Shaping a minibinder for a GreA/GreB C-terminal domain

The target is a protein from Eubacteriales that contains the C-terminal domain of the GreA/GreB transcription elongation factors. Its binding site spans strands, loops and the start of a helix, mixing acidic side chains with aromatic and other nonpolar ones.

Target sequence: MSFLISHENCRRLHEQITAITACATALEKENKRLDEELSYLTGVYLPQIKKLLAEAECDDAHGMAVPQAVIGSDVNVTDMDTDEEFHFRIVSSATFELEGDDVTFSSPIGKALMMRKVGDIVEFNAPIGTIRYKIVSITLNSDIDFTNHKSVQTV

The starting design is a 76-residue minibinder with three helices: MRRRRRRRRRRGESNFERIVESFFRRLPRRDGPRDRRGLFEAAEEFMERVFQYFYGRPPDERAKRKFREMARELAR

Predicted structure:
């Protein structure tokens, strides 16, 4: 099955592949180990993004929608118990912005959202009990700068 | 069937504030703290736990100041 992904978002995803590969290659040349996050990106995330791009067609008919939650994407969910709507943007590194909607791909909520599809129900075992979010929409509206990842900031 | 009731606050309310309020509505009232001091401390600790669960990092001082504000409102 082919998915329609905008030309801009096809470029964004290709740029992620290039950036993550470059980060991993740079650390190997310096004989440095990949941290847990970069190991996930190279070993788990990149193969999935490459598969997504191989199965997609670049076409602007669906705007900025993407078929799966990727790094940089805006994910909107509905809480299945309360009908409340929440928004998350998946990012590569933590920010200090409490008031924002950013979650890192390695946080518990980020991990639960990564590579999920519209219509998926994601369950979390929170301190107050099980929470169920249904993914309503996924769009990719911005680039993600991997050069600010702490594993990449080494000389 | 696309009509939705508008119950959610929108004035400057962050995503985190809305999540915390949603969770507090789920807490059983019969088993919660009984005095205002205990309620304030429990709410602040709860918000720190929710923050770490959702964001995977401890809150900084700016976030903790916000938690104190929210806890005061809950303790009233």
């Amino acid at each position: 099955m082919s998915f329609l992904i905008s030309h801009e978002n096809c470029r964004r995803l290709h740029e992620q592949i290039t950036a993550i590969t470059a980060c991993a290659t740079a650390l190997e040349k310096e004989n440095k180990r990949l941290d847990e996050e970069l190991s996930y990106l190279t070993g788990v995330y990149l193969p999935q993004i490459k598969k997504l791009l191989a199965e997609a067609e670049c076409d602007d008919a669906h705007g900025m929608a993407v078929p799966q939650a990727v790094i940089g994407s805006d994910v909107n969910v509905t809480d299945m118990d309360t009908d409340e709507e929440f928004h998350f943007r998946i990012v590569s590194s933590a920010t200090f912005e409490l008031e924002g909607d950013d979650v890192t791909f390695s946080s518990p909520i980020g991990k639960a959202l990564m590579m999920r599809k519209v219509g998926d129900i994601v369950e979390f075992n929170a301190p107050i009990g099980t929470i169920r979010y249904k993914i309503v929409s996924i769009t990719l509206n911005s680039d993600i700068d991997f050069t600010n990842h702490k594993s990449v900031q080494t000389v | 069937m696309r009509r939705r009731r508008r119950r959610r606050r929108r004035r400057g309310e962050s995503n985190f504030e809305r999540i915390v309020e949603s969770f507090f509505r789920r807490l059983p009232r019969r088993d919660g703290p009984r005095d205002r001091r205990g309620l304030f401390e429990a709410a602040e600790e709860f918000m720190e736990r929710v923050f770490q669960y959702f964001y995977g990092r401890p809150p900084d001082e700016r976030a903790k100041r916000k938690f104190r504000e929210m806890a005061r409102e809950l303790a009233r």

Every structure here is computed, and every verdict on binding comes from a prediction, not a measurement. Each variant makes one or more swaps in the parent, the best binder so far, and is compared with it.

Variant 1. R18W, in the binder's first helix, lowers predicted affinity. The arginine hydrogen-bonds to the backbone of the target's Glu85 and packs against Phe86. The tryptophan cannot be placed with confidence, so the loss of that flexible hydrogen-bond donor is only a possible explanation.

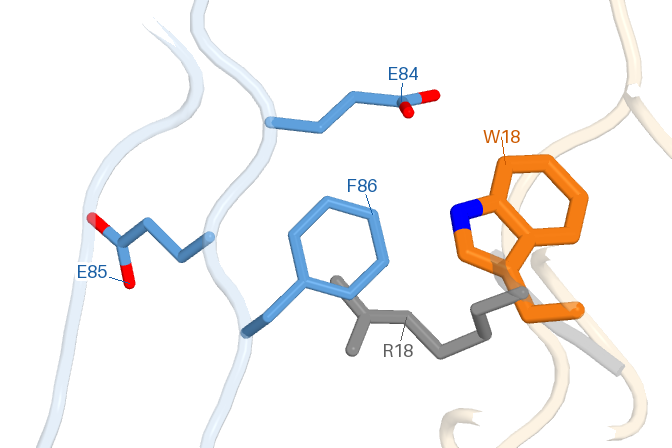
R18W near the target's Glu84, Glu85 and Phe86, with the old side chain in gray, the new one in orange and target residues in blue. Here and below, any dashes link polar atoms that lie close in one sampled model; the text follows the consensus of the predictions, so the two can differ.

Variant 2. G56S leaves predicted binding about the same. This loop position only grazes the target's Ser107 and Pro108 with either residue, and the added hydroxyl finds no steady partner.

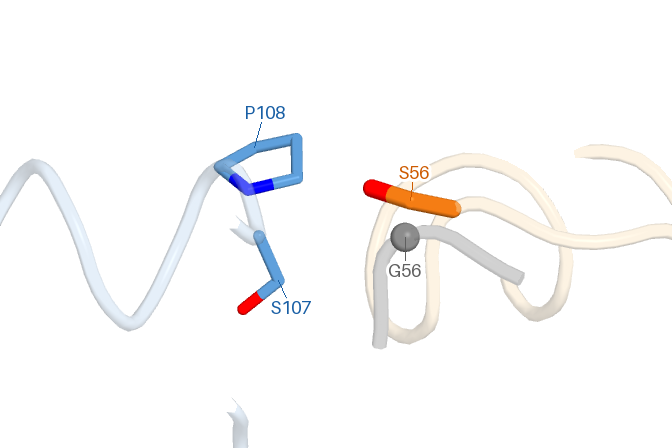
G56S beside the target's Ser107 and Pro108.

Variant 3. With R8K, in the binder's opening loop, predicted affinity holds level. Arginine brushes the target's Glu85, while lysine makes no lasting contact. Elsewhere, the binder's Phe51 and Tyr55 pick up the target's Phe96, to no evident benefit.

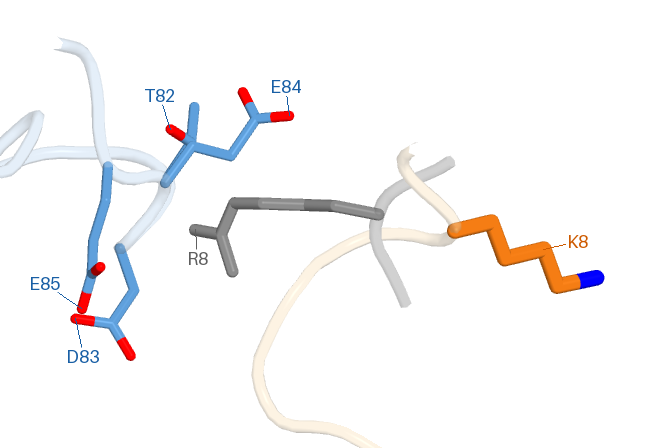
R8K with the target's Thr82, Asp83, Glu84 and Glu85.

Variant 4. S14A, just before the first helix, makes little difference to predicted binding. The serine has no stable contact with the target to lose, and the alanine's placement is uncertain.

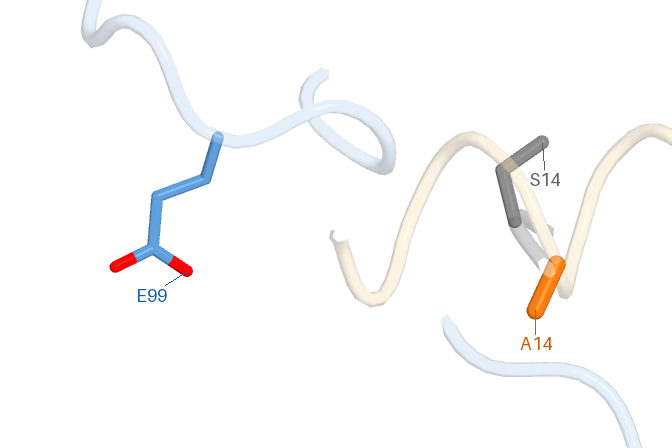
S14A near the target's Glu99.

Variant 5. Y53L, in the second helix, raises predicted affinity sharply. Tyrosine lies against the target's Phe124, Asn125 and Ala126, hydrogen-bonding to the Asn125 backbone. Leucine gives up Asn125 but adds packing on Pro108 and Ile109, and its backbone hydrogen-bonds to Ser107 and the Ile109 backbone. The smaller, branched side chain probably fits this nonpolar patch better, letting the main chain settle close. This variant becomes the parent.

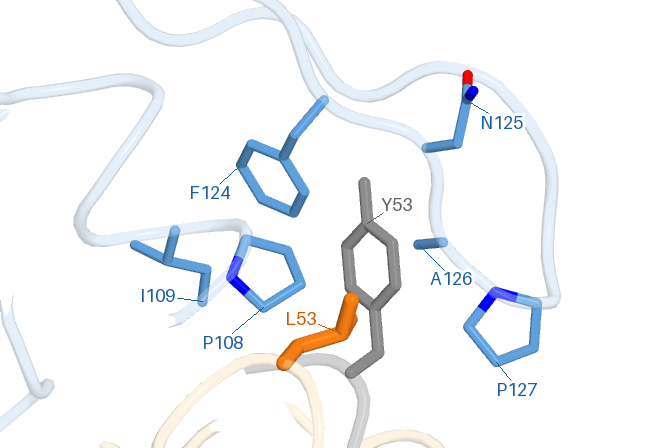
Y53L among the target's Pro108, Ile109, Phe124, Asn125 and Ala126.

Variant 6. Y55L, also in the second helix, makes predicted binding weaker. In the parent, the tyrosine packs on the target's Ala94 and Phe96, and its backbone hydrogen-bonds to Thr104. Leucine keeps none of this and merely skims Asp102 and Ser107, suggesting that this spot needs the ring's reach and broad face.

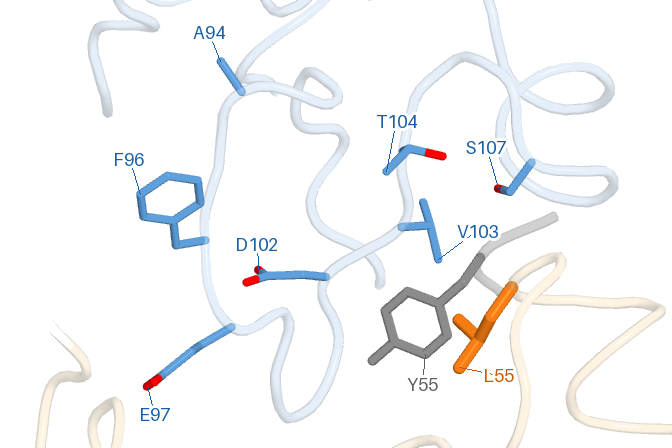
Y55L with the target's Ala94, Phe96, Asp102, Thr104 and Ser107.

Variant 7. After R25K, in the first helix, predicted affinity is essentially unchanged. Lysine keeps the positive charge but loses arginine's salt bridge to the target's Glu84, so that pairing seems to contribute little.

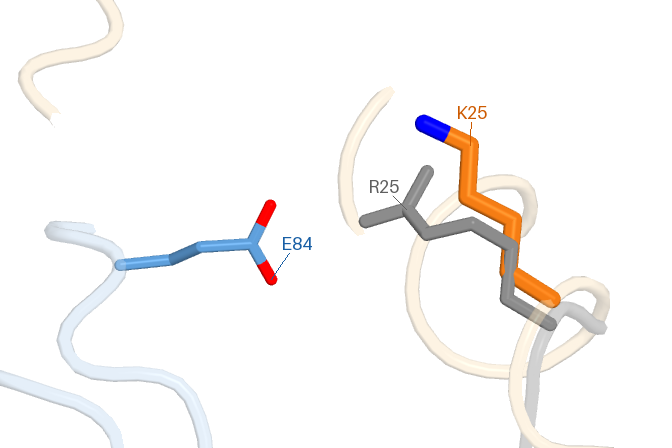
R25K and the target's Glu84.

Variant 8. F16Y and E17L in the first helix, together with F51M in the second, lower predicted affinity. The binder's Tyr16 and Met51 both stay on the target's Phe96, and Tyr16 adds Leu98. Leu17 loses the glutamate's contact with Leu98, and the binder's Arg57 lets go of the target's Ala94 backbone. The drop cannot be assigned to any one swap.

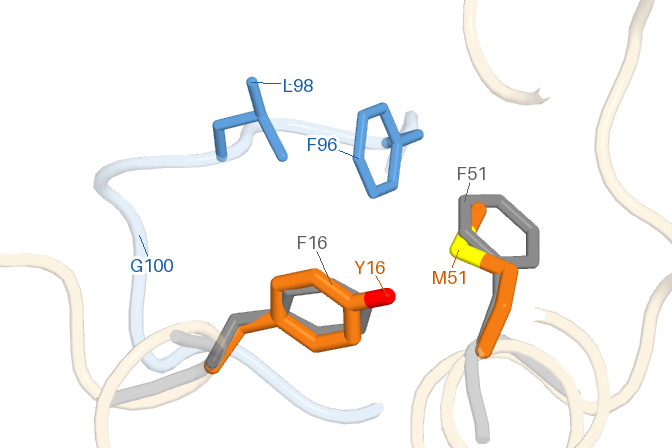
F16Y and F51M near the target's Phe96, Leu98 and Gly100.

Variant 9. With V50A, in the second helix, predicted binding is weaker. Valine has no steady target contact, and alanine only brushes the target's Pro127. Yet the binder's Tyr55 and Arg57 lose their hydrogen bonds to the target's Thr104 and Ala94, and its Glu17 leaves Leu98. The valine may support the binder's own packing, holding other residues in position.

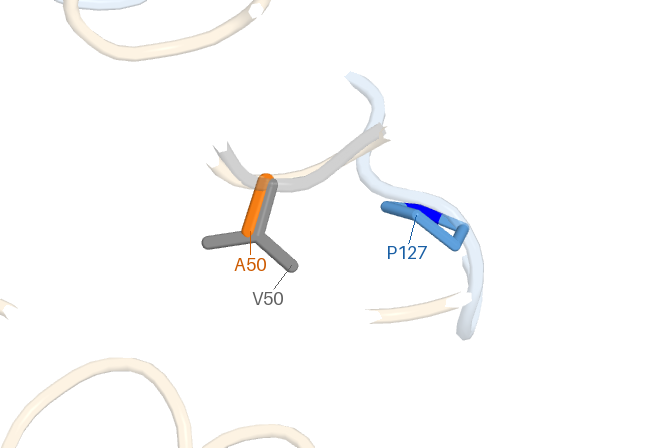
V50A near the target's Pro127.

Variant 10. N15S, at the start of the first helix, makes predicted binding stronger. Like asparagine, serine hydrogen-bonds to the backbone of the target's His87 and packs on Asp101. It also hydrogen-bonds to Asp101 through both side chain and backbone, plausibly because a short hydroxyl group lets the helix end approach the acidic residue. Ser15 is carried forward.

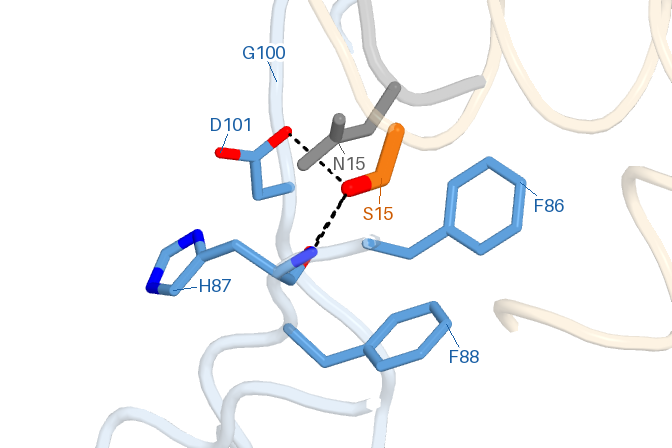
N15S with the target's Phe86, His87, Phe88 and Asp101.

Variant 11. S15T leaves predicted affinity about where it was. Threonine preserves the hydrogen bonds to the target's His87 and Asp101 and, with its extra methyl group, adds packing on Phe86 and Phe88. The shared hydroxyl appears to matter more than the added surface. The parent keeps serine.

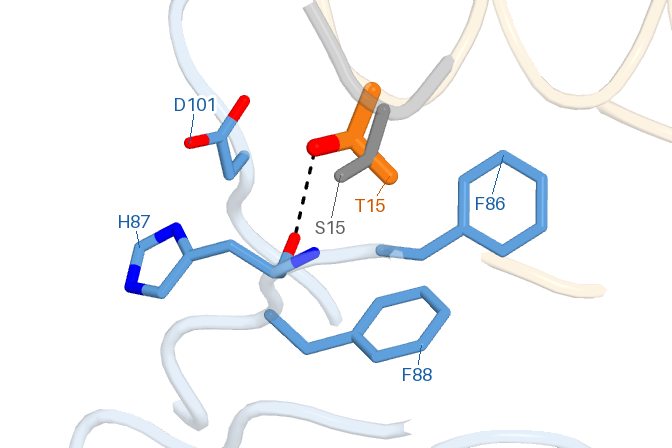
S15T with the target's Phe86, His87, Phe88 and Asp101.

Variant 12. When S15Q and F23M in the first helix are combined with L53Y, predicted affinity falls steeply. The binder's Gln15 loses the target's Asp101, while Met23 keeps the phenylalanine's contacts with Ala126, Ile128 and Ile131. Tyr53 regains Asn125 but gives up Ile109 and the hydrogen bond to Ser107. Undoing the earlier gains at positions 53 and 15 is a likely cause, though this variant cannot separate the swaps.

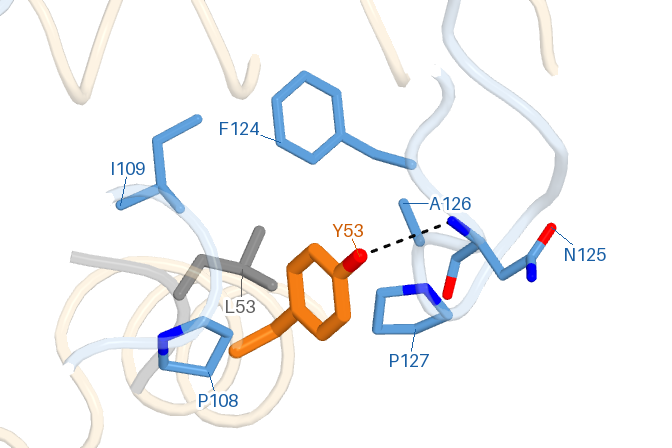
L53Y among the target's Pro108, Ile109, Phe124, Asn125 and Ala126.

Variant 13. M1F and S14T in the opening loop, along with S15T, raise predicted affinity. Position 1 has no steady target contact before or after. The binder's Thr14 stays against the target's Glu99 and Gly100 but loses serine's hydrogen bond to the Leu98 backbone, which the binder's Tyr55 now bonds to. Thr15 adds packing on the target's Phe86, His87 and Phe88. Since S15T alone made no clear difference, the source of the gain is unresolved. All three swaps enter the parent.

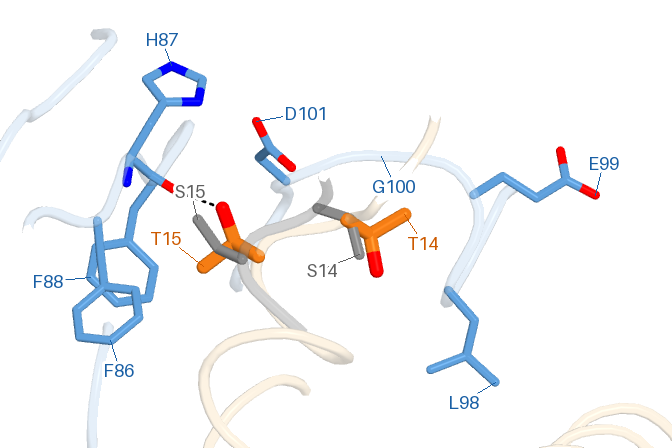
S15T and S14T with the target's Phe86, His87, Phe88, Glu99, Gly100 and Asp101.

Variant 14. Y55L, made in this newer parent, leaves predicted binding much weaker. The tyrosine here packs on the target's Ala94 and Glu97 and hydrogen-bonds to the Leu98 backbone and, through its own backbone, to Thr104. Leucine barely reaches Leu98 and Ser107. The whole binder shifts, and its Leu53 loses the target's Ser107 and Pro108, so the tyrosine probably helps anchor the second helix.

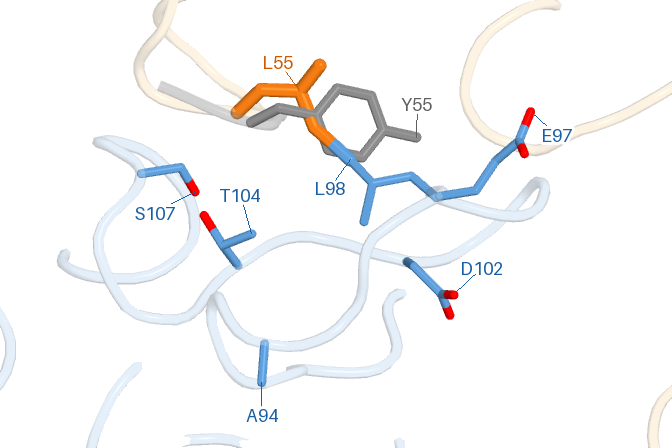
Y55L with the target's Ala94, Glu97, Leu98, Thr104 and Ser107.

Variant 15. With F51A, in the second helix, predicted affinity falls. Phenylalanine rests on the target's Glu97 and Leu98, whereas alanine just grazes Phe96. The binder's Arg57 also loses a salt bridge to Glu97. Other binder residues close in on the target's Phe96, but apparently cannot make up for the missing ring.

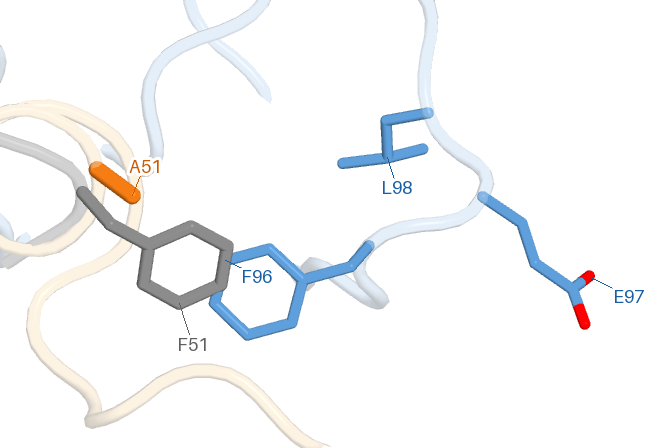
F51A near the target's Phe96, Glu97 and Leu98.

Variant 16. F46L, earlier in the same helix, gives stronger predicted binding. Phenylalanine touches the target's Pro127 and Ile128, and leucine keeps only Pro127. Meanwhile the binder's Phe16, Phe51 and Tyr55 gather on the target's Phe96, with Phe51 and Tyr55 leaving Glu97. A smaller nonpolar side chain may allow a better overall fit, though the local contacts do not explain the gain. Leu46 joins the parent.

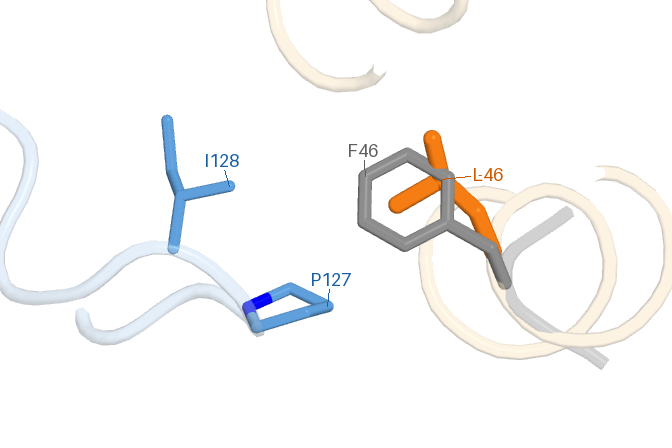
F46L beside the target's Pro127 and Ile128.

Variant 17. L46Q lowers predicted affinity. Glutamine loses leucine's contact with the target's Pro127, and the binder's Leu53 slips off Ala126. A polar amide is probably a poor match for this nonpolar stretch of loop.

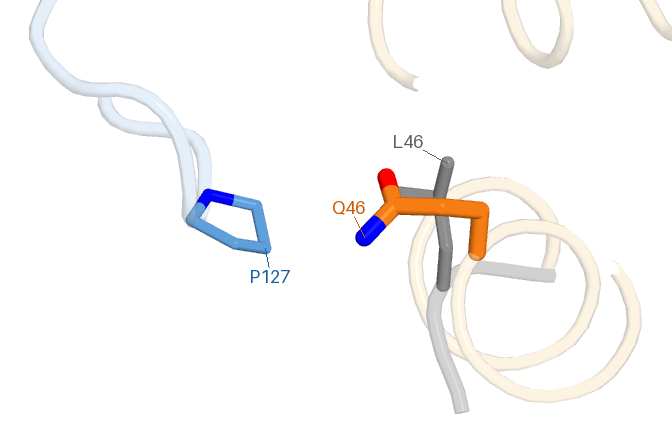
L46Q beside the target's Pro127.

Variant 18. S22L, in the first helix, has no clear effect on predicted binding. It trades serine's hydrogen bond to the target's Glu84 for packing on Glu84 and Phe86, and the binder's Arg25 loses its salt bridge there. Gains and losses may roughly cancel. The parent stands.

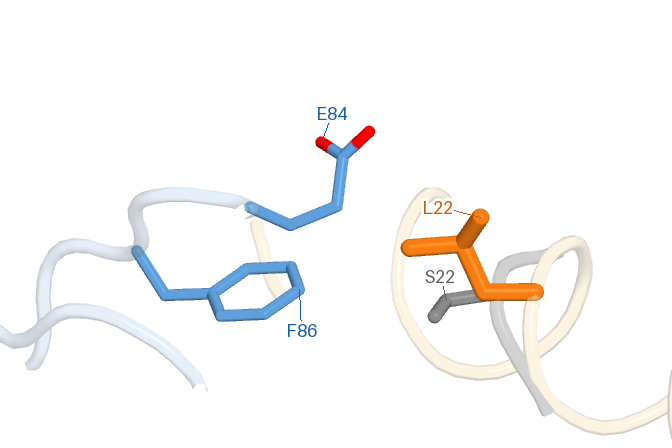
S22L with the target's Glu84 and Phe86.

The best design overall is variant 16, which carries M1F, S14T, N15T, F46L and Y53L. Its predicted binding is much stronger than the starting design's, and its interface is modelled with confidence.

Final sequence: FRRRRRRRRRRGETTFERIVESFFRRLPRRDGPRDRRGLFEAAEELMERVFQLFYGRPPDERAKRKFREMARELAR

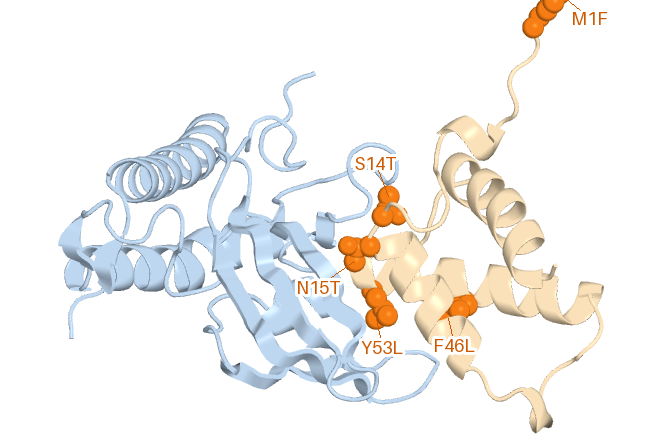
The final complex, with the target in pale blue, the binder in pale orange and side chains that differ from the start as orange spheres.

So what does this target want from a binder? On the second helix, the predictions favor leucine at position 53, against the target's Pro108, Ile109, Phe124 and Ala126, with its backbone hydrogen-bonded near Ser107. They also favor aromatic rings at 51 and 55 along the target's Ala94 to Leu98 loop, a medium-sized nonpolar residue at 46 against Pro127, and valine over alanine at 50.

On the first helix, they favor serine or threonine at 15, bridging the target's His87 and Asp101, and arginine over tryptophan at 18. The binder's Ile19, Phe23 and Phe54 also cover nonpolar target surface, though none was changed on its own. Positions 8, 22, 25 and 56 tolerate the swaps tried.

The predictions argue against tyrosine at 53, glutamine at 46, alanine at 51 and leucine at 55. The same tyrosine-to-leucine swap raises predicted affinity at 53 and lowers it at 55, so each side chain has to be matched to the particular patch it faces.